# Fitting a nanobody to ribosomal protein eL33

A surface that mixes hydrophobic groups with charges of both signs poses an awkward problem: a binder must cover the greasy parts without stranding a charge, and a side chain drawn to one neighbour may be repelled by the next. Such a site lay on the target here, large ribosomal subunit protein eL33 from the TACK group of archaea. None of the binders described was made or tested, and all structures and binding effects were predicted.

Target sequence: MSSVGHVAYVVSYRRGSNSQNERYVLLEIEGVRSDSEAARFVGRKVLWKSPNGKLSVRGVIVRVHGCRGRVVARFRKPLPGQAVGTQVTIL

Starting nanobody: QLQLVESGGGLVQAGGSMRLSCAASRNVDIFFYGWHRQAPGKQRELVAKIVDENTYYADSVKGRFTISRDNTKNTVYLQMNSLKVEDTAVYYCAAKERGYPGEYWGQGTQVTVSS

Backbone model:
């Protein structure tokens, strides 16, 4: 299978007084350039692994964000700050 | 082939300031830039990253270092204030071009903080 649509990158995540909001993460899907293309991924599961490989966090894509191929994913646990700019696998 | 060219390193007294620059060789759509550093005998570590407008800093540099980018010049900066001897390292620029796999790396620039 092509790698298009299998990889996304963490763009940002919400940090505030409510820790549940920190589980929502903005992802940019590699090779996806429009909201109609991004919509195909809503409901897909995602996996983030820490750089050292010792931490894995699963999530699900819950909605499209904007018109540029970005989506919001909800993870089971808040991602650490070092996750920004790191890779997420779309399962 | 994208090249990253770093500048601005050198010798500085503890407590001083220095700004590093890193310019991309082409006008391309850079998804993120990062600054990493490697002290003698240590592993390379991420110092700061900017993804669009969103920034991340290592705990050891928060409040002292600021990453910024100027997309019209295809350049990322690292403003380093309140420098400590522990900040002595070779500093590397990294960039991810949108739509291409992998990251590009600069050659590194030495920063030496003396007491």
């Amino acid at each position: 299978m092509s790698s298009v649509g299998h990889v996304a990158y963490v763009v940002s995540y919400r940090r505030g007084s409510n820790s549940q909001n920190e589980r929502y993460v903005l992802l940019e899907i590699e090779g996806v350039r429009s909201d109609s293309e991004a919509a195909r991924f809503v409901g897909r599961k995602v996996l983030w692994k820490s750089p050292n490989g010792k931490l894995s966090v699963r999530g699900v894509i819950v909605r499209v964000h904007g018109c540029r191929g970005r989506v919001v994913a909800r993870f089971r646990k808040p991602l650490p700050g070092q996750a920004v700019g790191t890779q997420v696998t779309i399962l | 082939q994208l090249q990253l060219v770093e500048s601005g390193g050198g010798l500085v007294q503890a407590g001083g300031s220095m700004r590093l620059s890193c310019a991309a060789s082409r006008n391309v759509d850079i998804f993120f830039y990062g600054w990493h550093r490697q002290a003698p005998g240590k592993q390379r570590e991420l110092v700061a990253k900017i993804v669009d407008e969103n920034t991340y800093y290592a705990d050891s540099v928060k409040g002292r270092f600021t990453i910024s980018r100027d997309n019209t010049k295809n350049t990322v900066y690292l403003q380093m204030n309140s420098l400590k001897v522990e900040d002595t390292a070779v500093y590397y620029c990294a960039a991810k071009e949108r739509g291409y796999p992998g990251e590009y790396w600069g050659q590194g620039t030495q920063v030496t903080v003396s007491s």

The target's Tyr9, Val11 and Val84 offered nonpolar surface, alongside the acidic Glu28 and Glu30 and the basic Arg33, Arg68 and Arg70. The nanobody met them with its three binding loops, CDR1, CDR2 and CDR3. Each variant was built on the best design so far, called the working design, and compared with it. Residues are numbered sequentially along each chain, without an antibody numbering scheme.

Variant 1. Phe31→Leu replaced a CDR1 ring that lay against the target's Tyr9, Val11 and Glu28. Under this change, the predicted affinity moved upward, and the variant became the working design. Leucine kept only the Tyr9 contact, but the binder's Phe32 now also reached Tyr9, and its Lys49 met the target's Gly85. The smaller side chain may have let its neighbours settle closer.

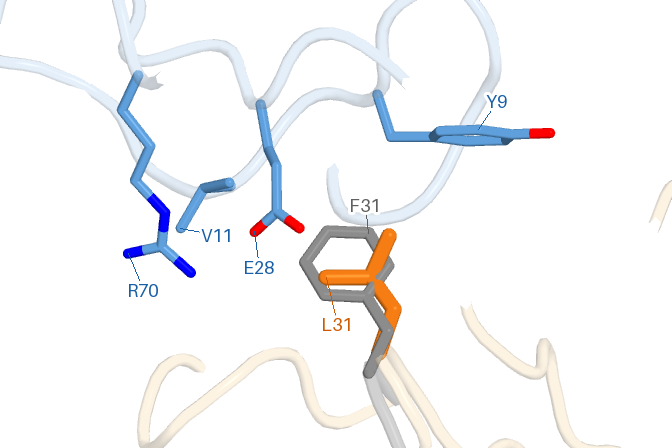
Phe31→Leu, with the old side chain in gray, the new one in orange, and target residues Tyr9, Val11, Glu28 and Arg70 in blue. The close-ups each come from a single predicted structure, whose polar contacts are dashed; only those that persist from model to model count as bonds in the text.

Variant 2. Lys96→Arg altered a CDR3 residue that rested on the target's Tyr9 and formed a salt bridge with its Glu30. For predicted binding, the change was very harmful, and it was dropped. The nanobody could no longer be placed reliably on the target. Since the charge was preserved, arginine's longer reach and flat, broad tip probably fitted poorly in these surroundings.

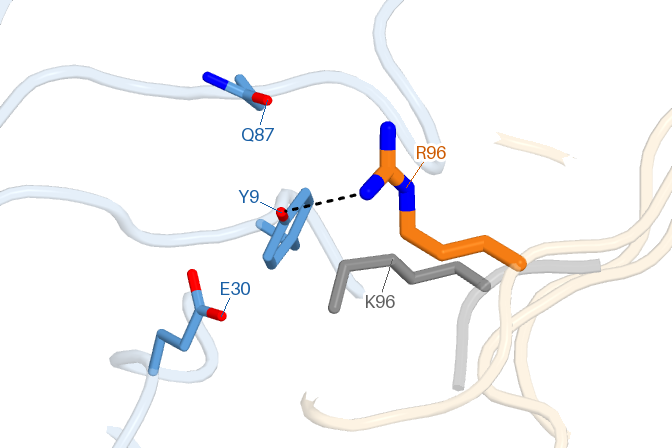
Lys96→Arg beside the target's Tyr9, Glu30 and Gln87.

Variant 3. Val51→Tyr + Asp52→Gln changed CDR2, where the valine touched the target's Val11 and Val84 and the aspartate paired with its Arg70. Modelled binding worsened greatly, and neither change was kept. No dependable bound structure emerged. Crowding by the large ring and loss of the negative charge were both plausible causes, but they could not be separated.

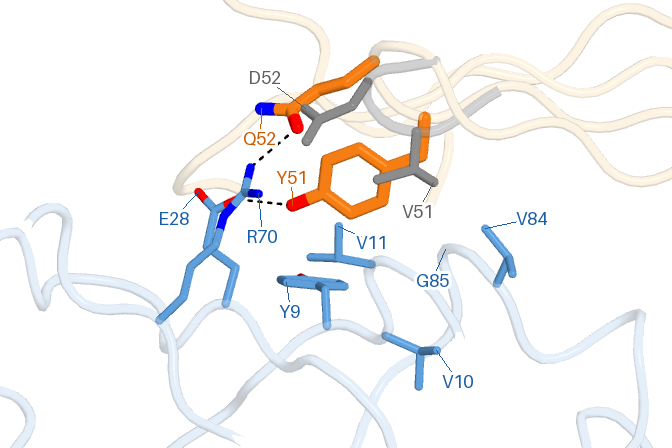
Val51→Tyr + Asp52→Gln near the target's Val11, Arg70 and Val84.

Variant 4. Lys96→Trp replaced the lysine that contacted the target's Tyr9 and Glu30. The computed interaction lost much of its strength against the working design, so lysine stayed. How the variant would sit was uncertain. An indole can cover a tyrosine, but it cannot form a salt bridge and may have been too bulky here.

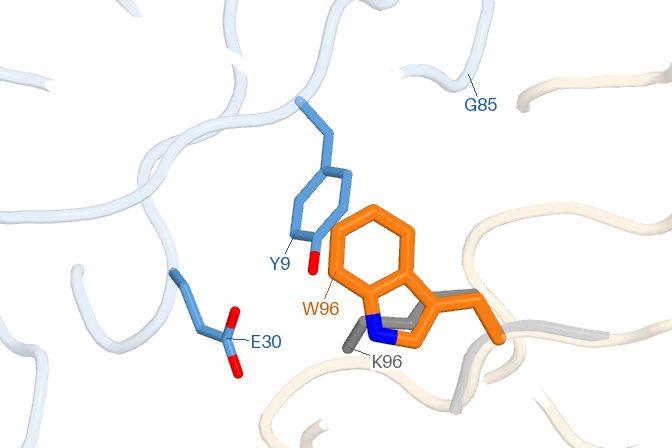
Lys96→Trp, laid onto the earlier design's pose, with the target's Tyr9, Glu30 and Gly85.

Variant 5. Tyr100→Glu exchanged a CDR3 ring that only grazed the target's Glu30. The predicted strength of binding persisted, and the working design was left as it was. The glutamate made similarly faint contact. An acid near another acid might be costly, but this position probably faced enough solvent for the two to avoid each other.

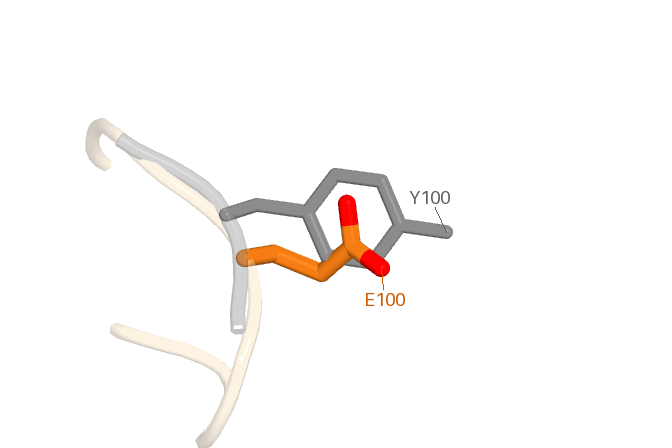
Tyr100→Glu, with no target residue close enough to be drawn.

Variant 6. Asp52→Val + Tyr56→Leu + Lys96→Asn + Arg98→Asn spanned CDR2 and CDR3. The tyrosine had lain against the target's Gly81 and Gln82, while the charged residues had paired with its Arg70, Glu30 and Glu28, respectively. The set appeared to impair modelled binding severely and was discarded. No trustworthy arrangement of the complex remained. Removing these salt bridges together was a likely cause, although no single change could be blamed.

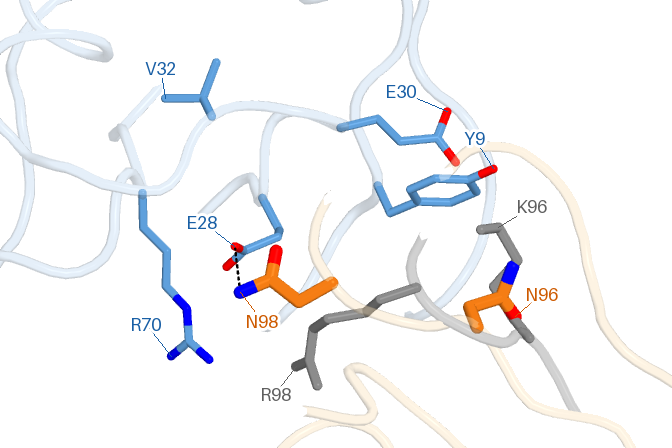
Arg98→Asn + Lys96→Asn near the target's Tyr9, Glu28, Glu30 and Arg70.

Variant 7. Asn54→Tyr + Lys96→Ile replaced a CDR2 asparagine hydrogen-bonded to the backbone of the target's Val11, along with the lysine on its Tyr9 and Glu30. Under this pair, the expected affinity moved sharply downward, and both were set aside. The binding geometry was left unresolved. Isoleucine could not pair with Glu30, which may have mattered, but the tyrosine's share was unknown.

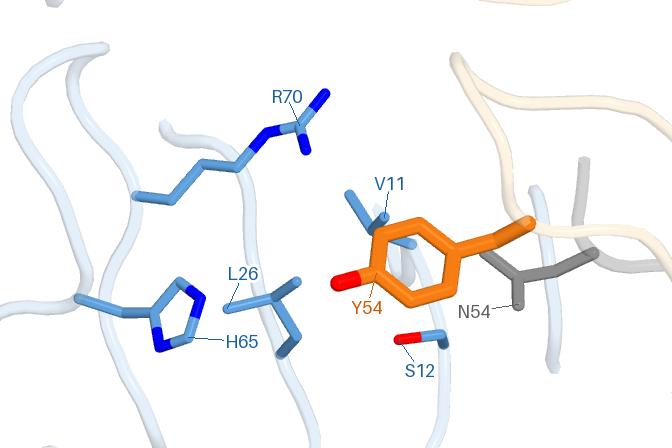
Asn54→Tyr with the target's Val11, Ser12, Leu26, His65 and Arg70.

Variant 8. Val28→Ala + Leu31→Phe + Val51→Ala + Pro101→Ser involved all three loops. The binder's Val28 and Pro101 had no consistent contact, while Leu31 touched the target's Tyr9 and Val51 its Val11 and Val84. For predicted binding, the combination was very harmful, and it was not carried forward. It gave no reliable complex to inspect. Undoing the change from variant 1 and trimming hydrophobic contact at binder position 51 could both have contributed.

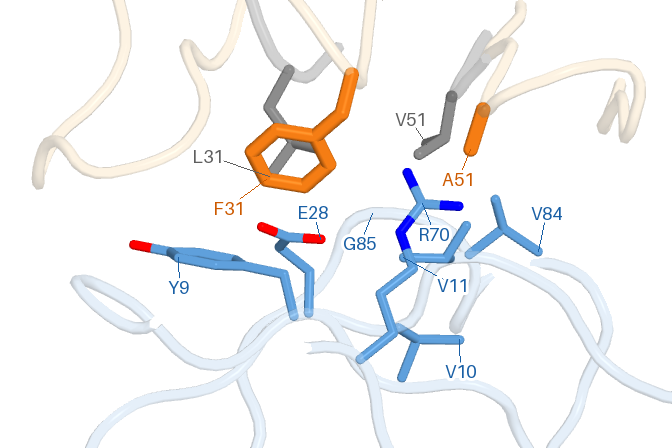
Leu31→Phe + Val51→Ala near the target's Tyr9, Val11, Glu28 and Val84.

Variant 9. Phe32→Ile + Asp52→Asn changed a CDR1 ring on the target's Tyr9 and Gly85 and the acid paired with its Arg70. Computed binding worsened greatly, and the pair was rejected. Isoleucine kept the ring's partners, whereas asparagine only brushed the target's Val11 and Arg70. The binder's Lys49 also traded its Gly85 contact for a hydrogen bond to the target's Val84 backbone. Asparagine resembles aspartate in shape but lacks its charge, so the lost salt bridge was the leading suspect, though it was not isolated.

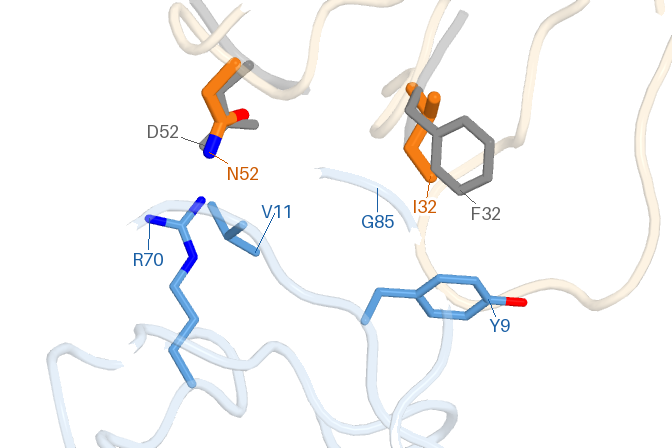
Phe32→Ile + Asp52→Asn with the target's Tyr9, Val11, Arg70 and Gly85.

Variant 10. Lys49→Leu + Asn54→Met + Gly99→Asp + Tyr100→Thr replaced CDR2 residues that met the target's Gly85 and Val11 backbone, and CDR3 residues that skimmed its Glu30. The predicted interaction lost strength against the working design, which was retained. Leucine touched the target's Val84, and methionine its Ser12. Both new CDR3 residues hydrogen-bonded through their backbones to Glu30, and the aspartate also bonded to the target's Gly31 backbone and paired with its Arg33. However, that aspartate sat near the like charge of Glu30, and the binder's Val51 lost its hold on Val84. Such costs may have outweighed the new contacts.

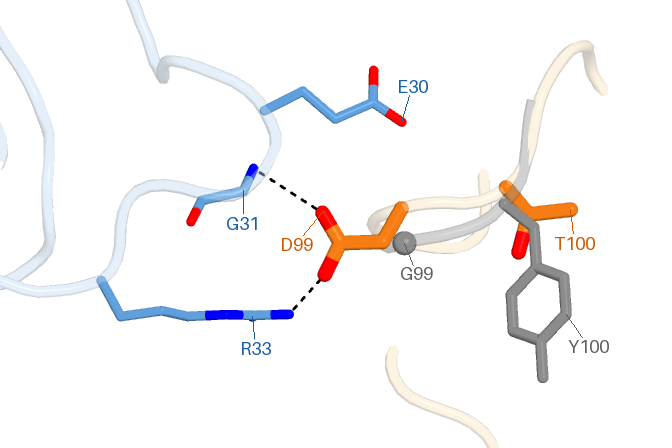
Gly99→Asp + Tyr100→Thr beside the target's Glu30, Gly31 and Arg33.

Variant 11. Tyr56→Phe removed the hydroxyl from a CDR2 ring lying on the target's Gly81 and Gln82. The modelled strength of binding persisted, and the change was not adopted. Phenylalanine touched the same residues, suggesting that the ring supplied the contact and the hydroxyl added little.

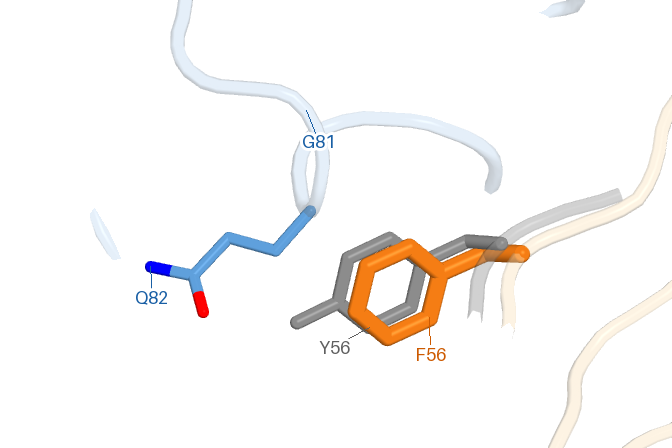
Tyr56→Phe against the target's Gly81 and Gln82.

Variant 12. Lys49→Tyr replaced the flexible CDR2 side chain that leaned on the target's Gly85. The change appeared to impair predicted binding severely, and lysine was kept. No convincing placement was found. This stretch of target backbone may have suited a slender, charged hydrogen-bond donor better than a rigid ring.

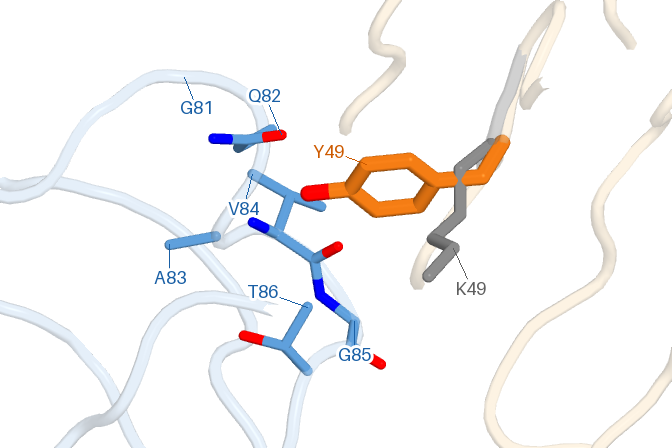
Lys49→Tyr, laid onto the earlier design's pose, with target residues Gly81 through Thr86.

Variant 13. Leu31→Trp + Tyr56→Phe + Lys96→Arg + Glu97→Arg reached across all three loops. The leucine had touched the target's Tyr9, the tyrosine its Gly81 and Gln82, and the lysine its Tyr9 and Glu30; the glutamate had no regular partner. Under these changes, the predicted affinity moved upward, and all four entered the working design. Trp31 spread over the target's Tyr9, Val11 and Glu28, and Phe56 shifted to its Val84. Arg96 stayed on Tyr9 but exchanged the salt bridge for a hydrogen bond to the target's Gly85 backbone. Elsewhere, the binder's Asp29 paired with the target's Arg68, and Lys49 moved from Gly85 to bond with the Val84 backbone, while the binder's Phe32 left Tyr9 and its Asn54 lost the bond to Val11. The arginine that had fared badly alone was thus accommodated, perhaps because the interface had shifted around it. No one change could take the credit.

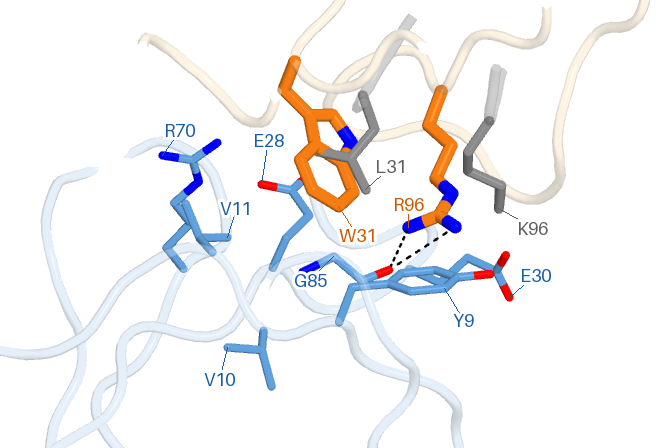
Leu31→Trp + Lys96→Arg near the target's Tyr9, Val11, Glu28, Glu30 and Gly85.

Variant 14. Pro101→Ala changed a CDR3 proline that now rested against the target's Glu30. For computed binding, this was inconsequential, and proline remained. Alanine kept the contact, and the binder's Lys49 gained a hydrogen bond to the target's Gln82 backbone. The rigidity of proline was apparently not essential here.

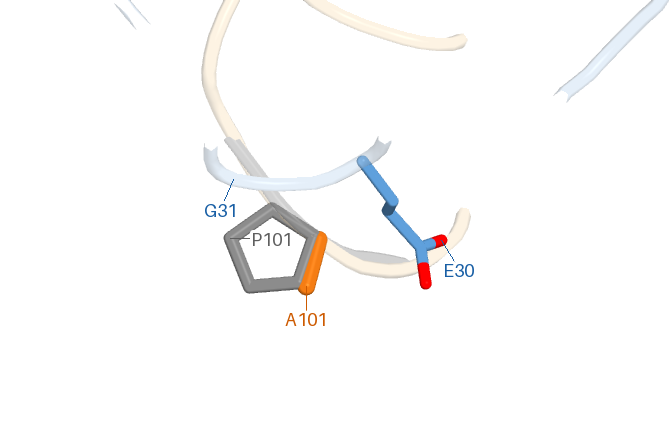
Pro101→Ala next to the target's Glu30 and Gly31.

Variant 15. Val28→Ala + Asp52→Glu shortened a CDR1 residue without lasting target contact and lengthened the acid paired with the target's Arg70. Predicted binding improved, and this became the working design. Glu52 kept the salt bridge and also lay against the target's Val11, while the alanine still had no steady partner. The binder's Lys49 gained a hydrogen bond to the target's Gln82 backbone, and its Gly99 bonded backbone to backbone with the target's Gly31. Glutamate's extra methylene plausibly added packing without sacrificing charge, though an indirect effect of the alanine could not be excluded.

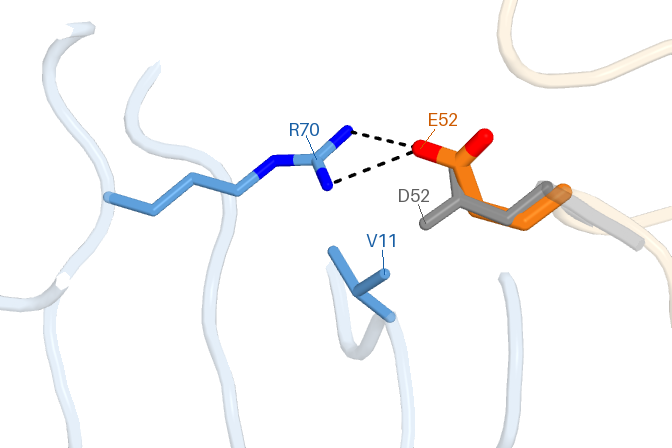
Asp52→Glu with the target's Val11 and Arg70.

Variant 16. Lys49→Leu + Pro101→Trp replaced the lysine bonded to the target's backbone at Gln82 and Val84, and the proline on its Glu30. The modelled interaction lost a great deal of strength against the working design, and neither change was kept. The nanobody's position became uncertain. Leucine's side chain could not donate those hydrogen bonds, and tryptophan may have crowded CDR3; either might have been responsible.

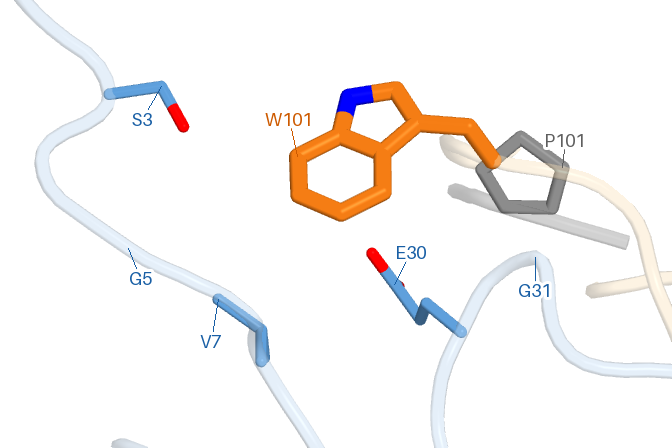
Pro101→Trp near the target's Ser3, Gly5, Val7, Glu30 and Gly31.

Variant 17. Arg96→Trp replaced the arginine that lay on the target's Tyr9 and bonded to its Gly85 backbone. The predicted strength of binding shrank drastically, and arginine stayed. No bound arrangement could be trusted. As in variant 4, a bulky neutral ring seemed a poor substitute for a flexible, positively charged side chain.

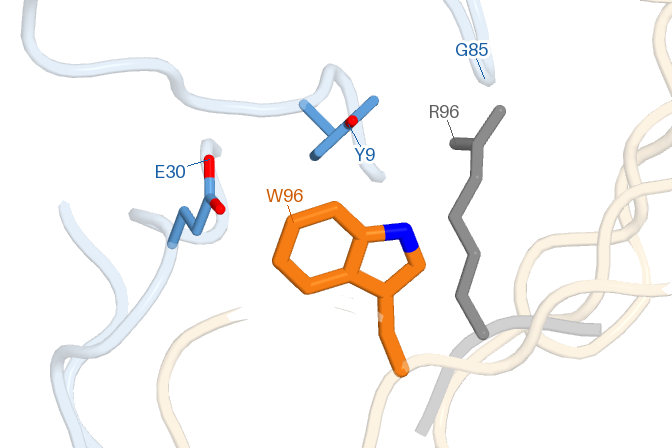
Arg96→Trp beside the target's Tyr9, Glu30 and Gly85.

The best design overall was variant 15, which differed from the start by Val28→Ala + Phe31→Trp + Asp52→Glu + Tyr56→Phe + Lys96→Arg + Glu97→Arg. It was predicted to bind far better than the starting nanobody, although confidence in its modelled interface was only moderate.

Final nanobody: QLQLVESGGGLVQAGGSMRLSCAASRNADIWFYGWHRQAPGKQRELVAKIVEENTFYADSVKGRFTISRDNTKNTVYLQMNSLKVEDTAVYYCAARRRGYPGEYWGQGTQVTVSS

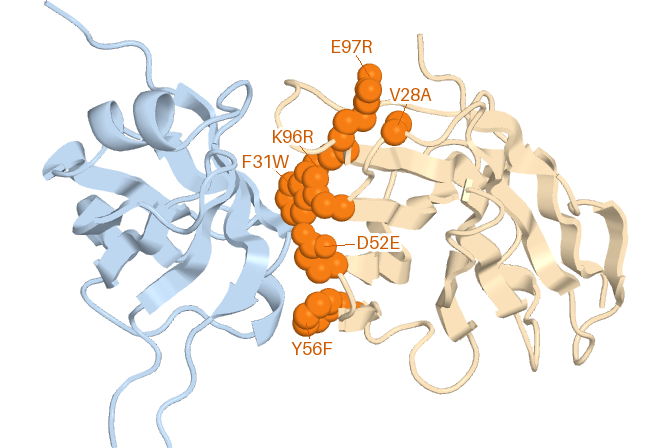
The whole final complex, with the target in pale blue, the binder in pale orange, and side chains that differ from the start as orange spheres.

Taken together, the predictions favored a binder that covered the target's Tyr9, Val11 and Val84 while satisfying the charges and backbone around them. That cover came from the binder's Trp31, a compact Val51 and an aromatic ring at position 56, with Phe32 on the target's Gly85. Binder position 52 did best with an acid facing the target's Arg70, and position 49 with a lysine able to reach the target's backbone at Gln82 and Val84. Position 96 favored a long, positively charged side chain on Tyr9, with arginine succeeding only alongside other changes. The binder's Asp29 and Arg98 added salt bridges to the target's Arg68 and Glu28, although neither was varied alone.

The predictions disfavored tryptophan at binder position 96 and tyrosine at 49, along with every combination that removed the charge at 49, 52 or 96 or replaced Val51. Positions 100 and 101 tolerated glutamate and alanine, respectively, without benefit. The favored designs kept the charges at 49, 52 and 96 and adjusted side-chain size and reach to fit the target's nonpolar patch.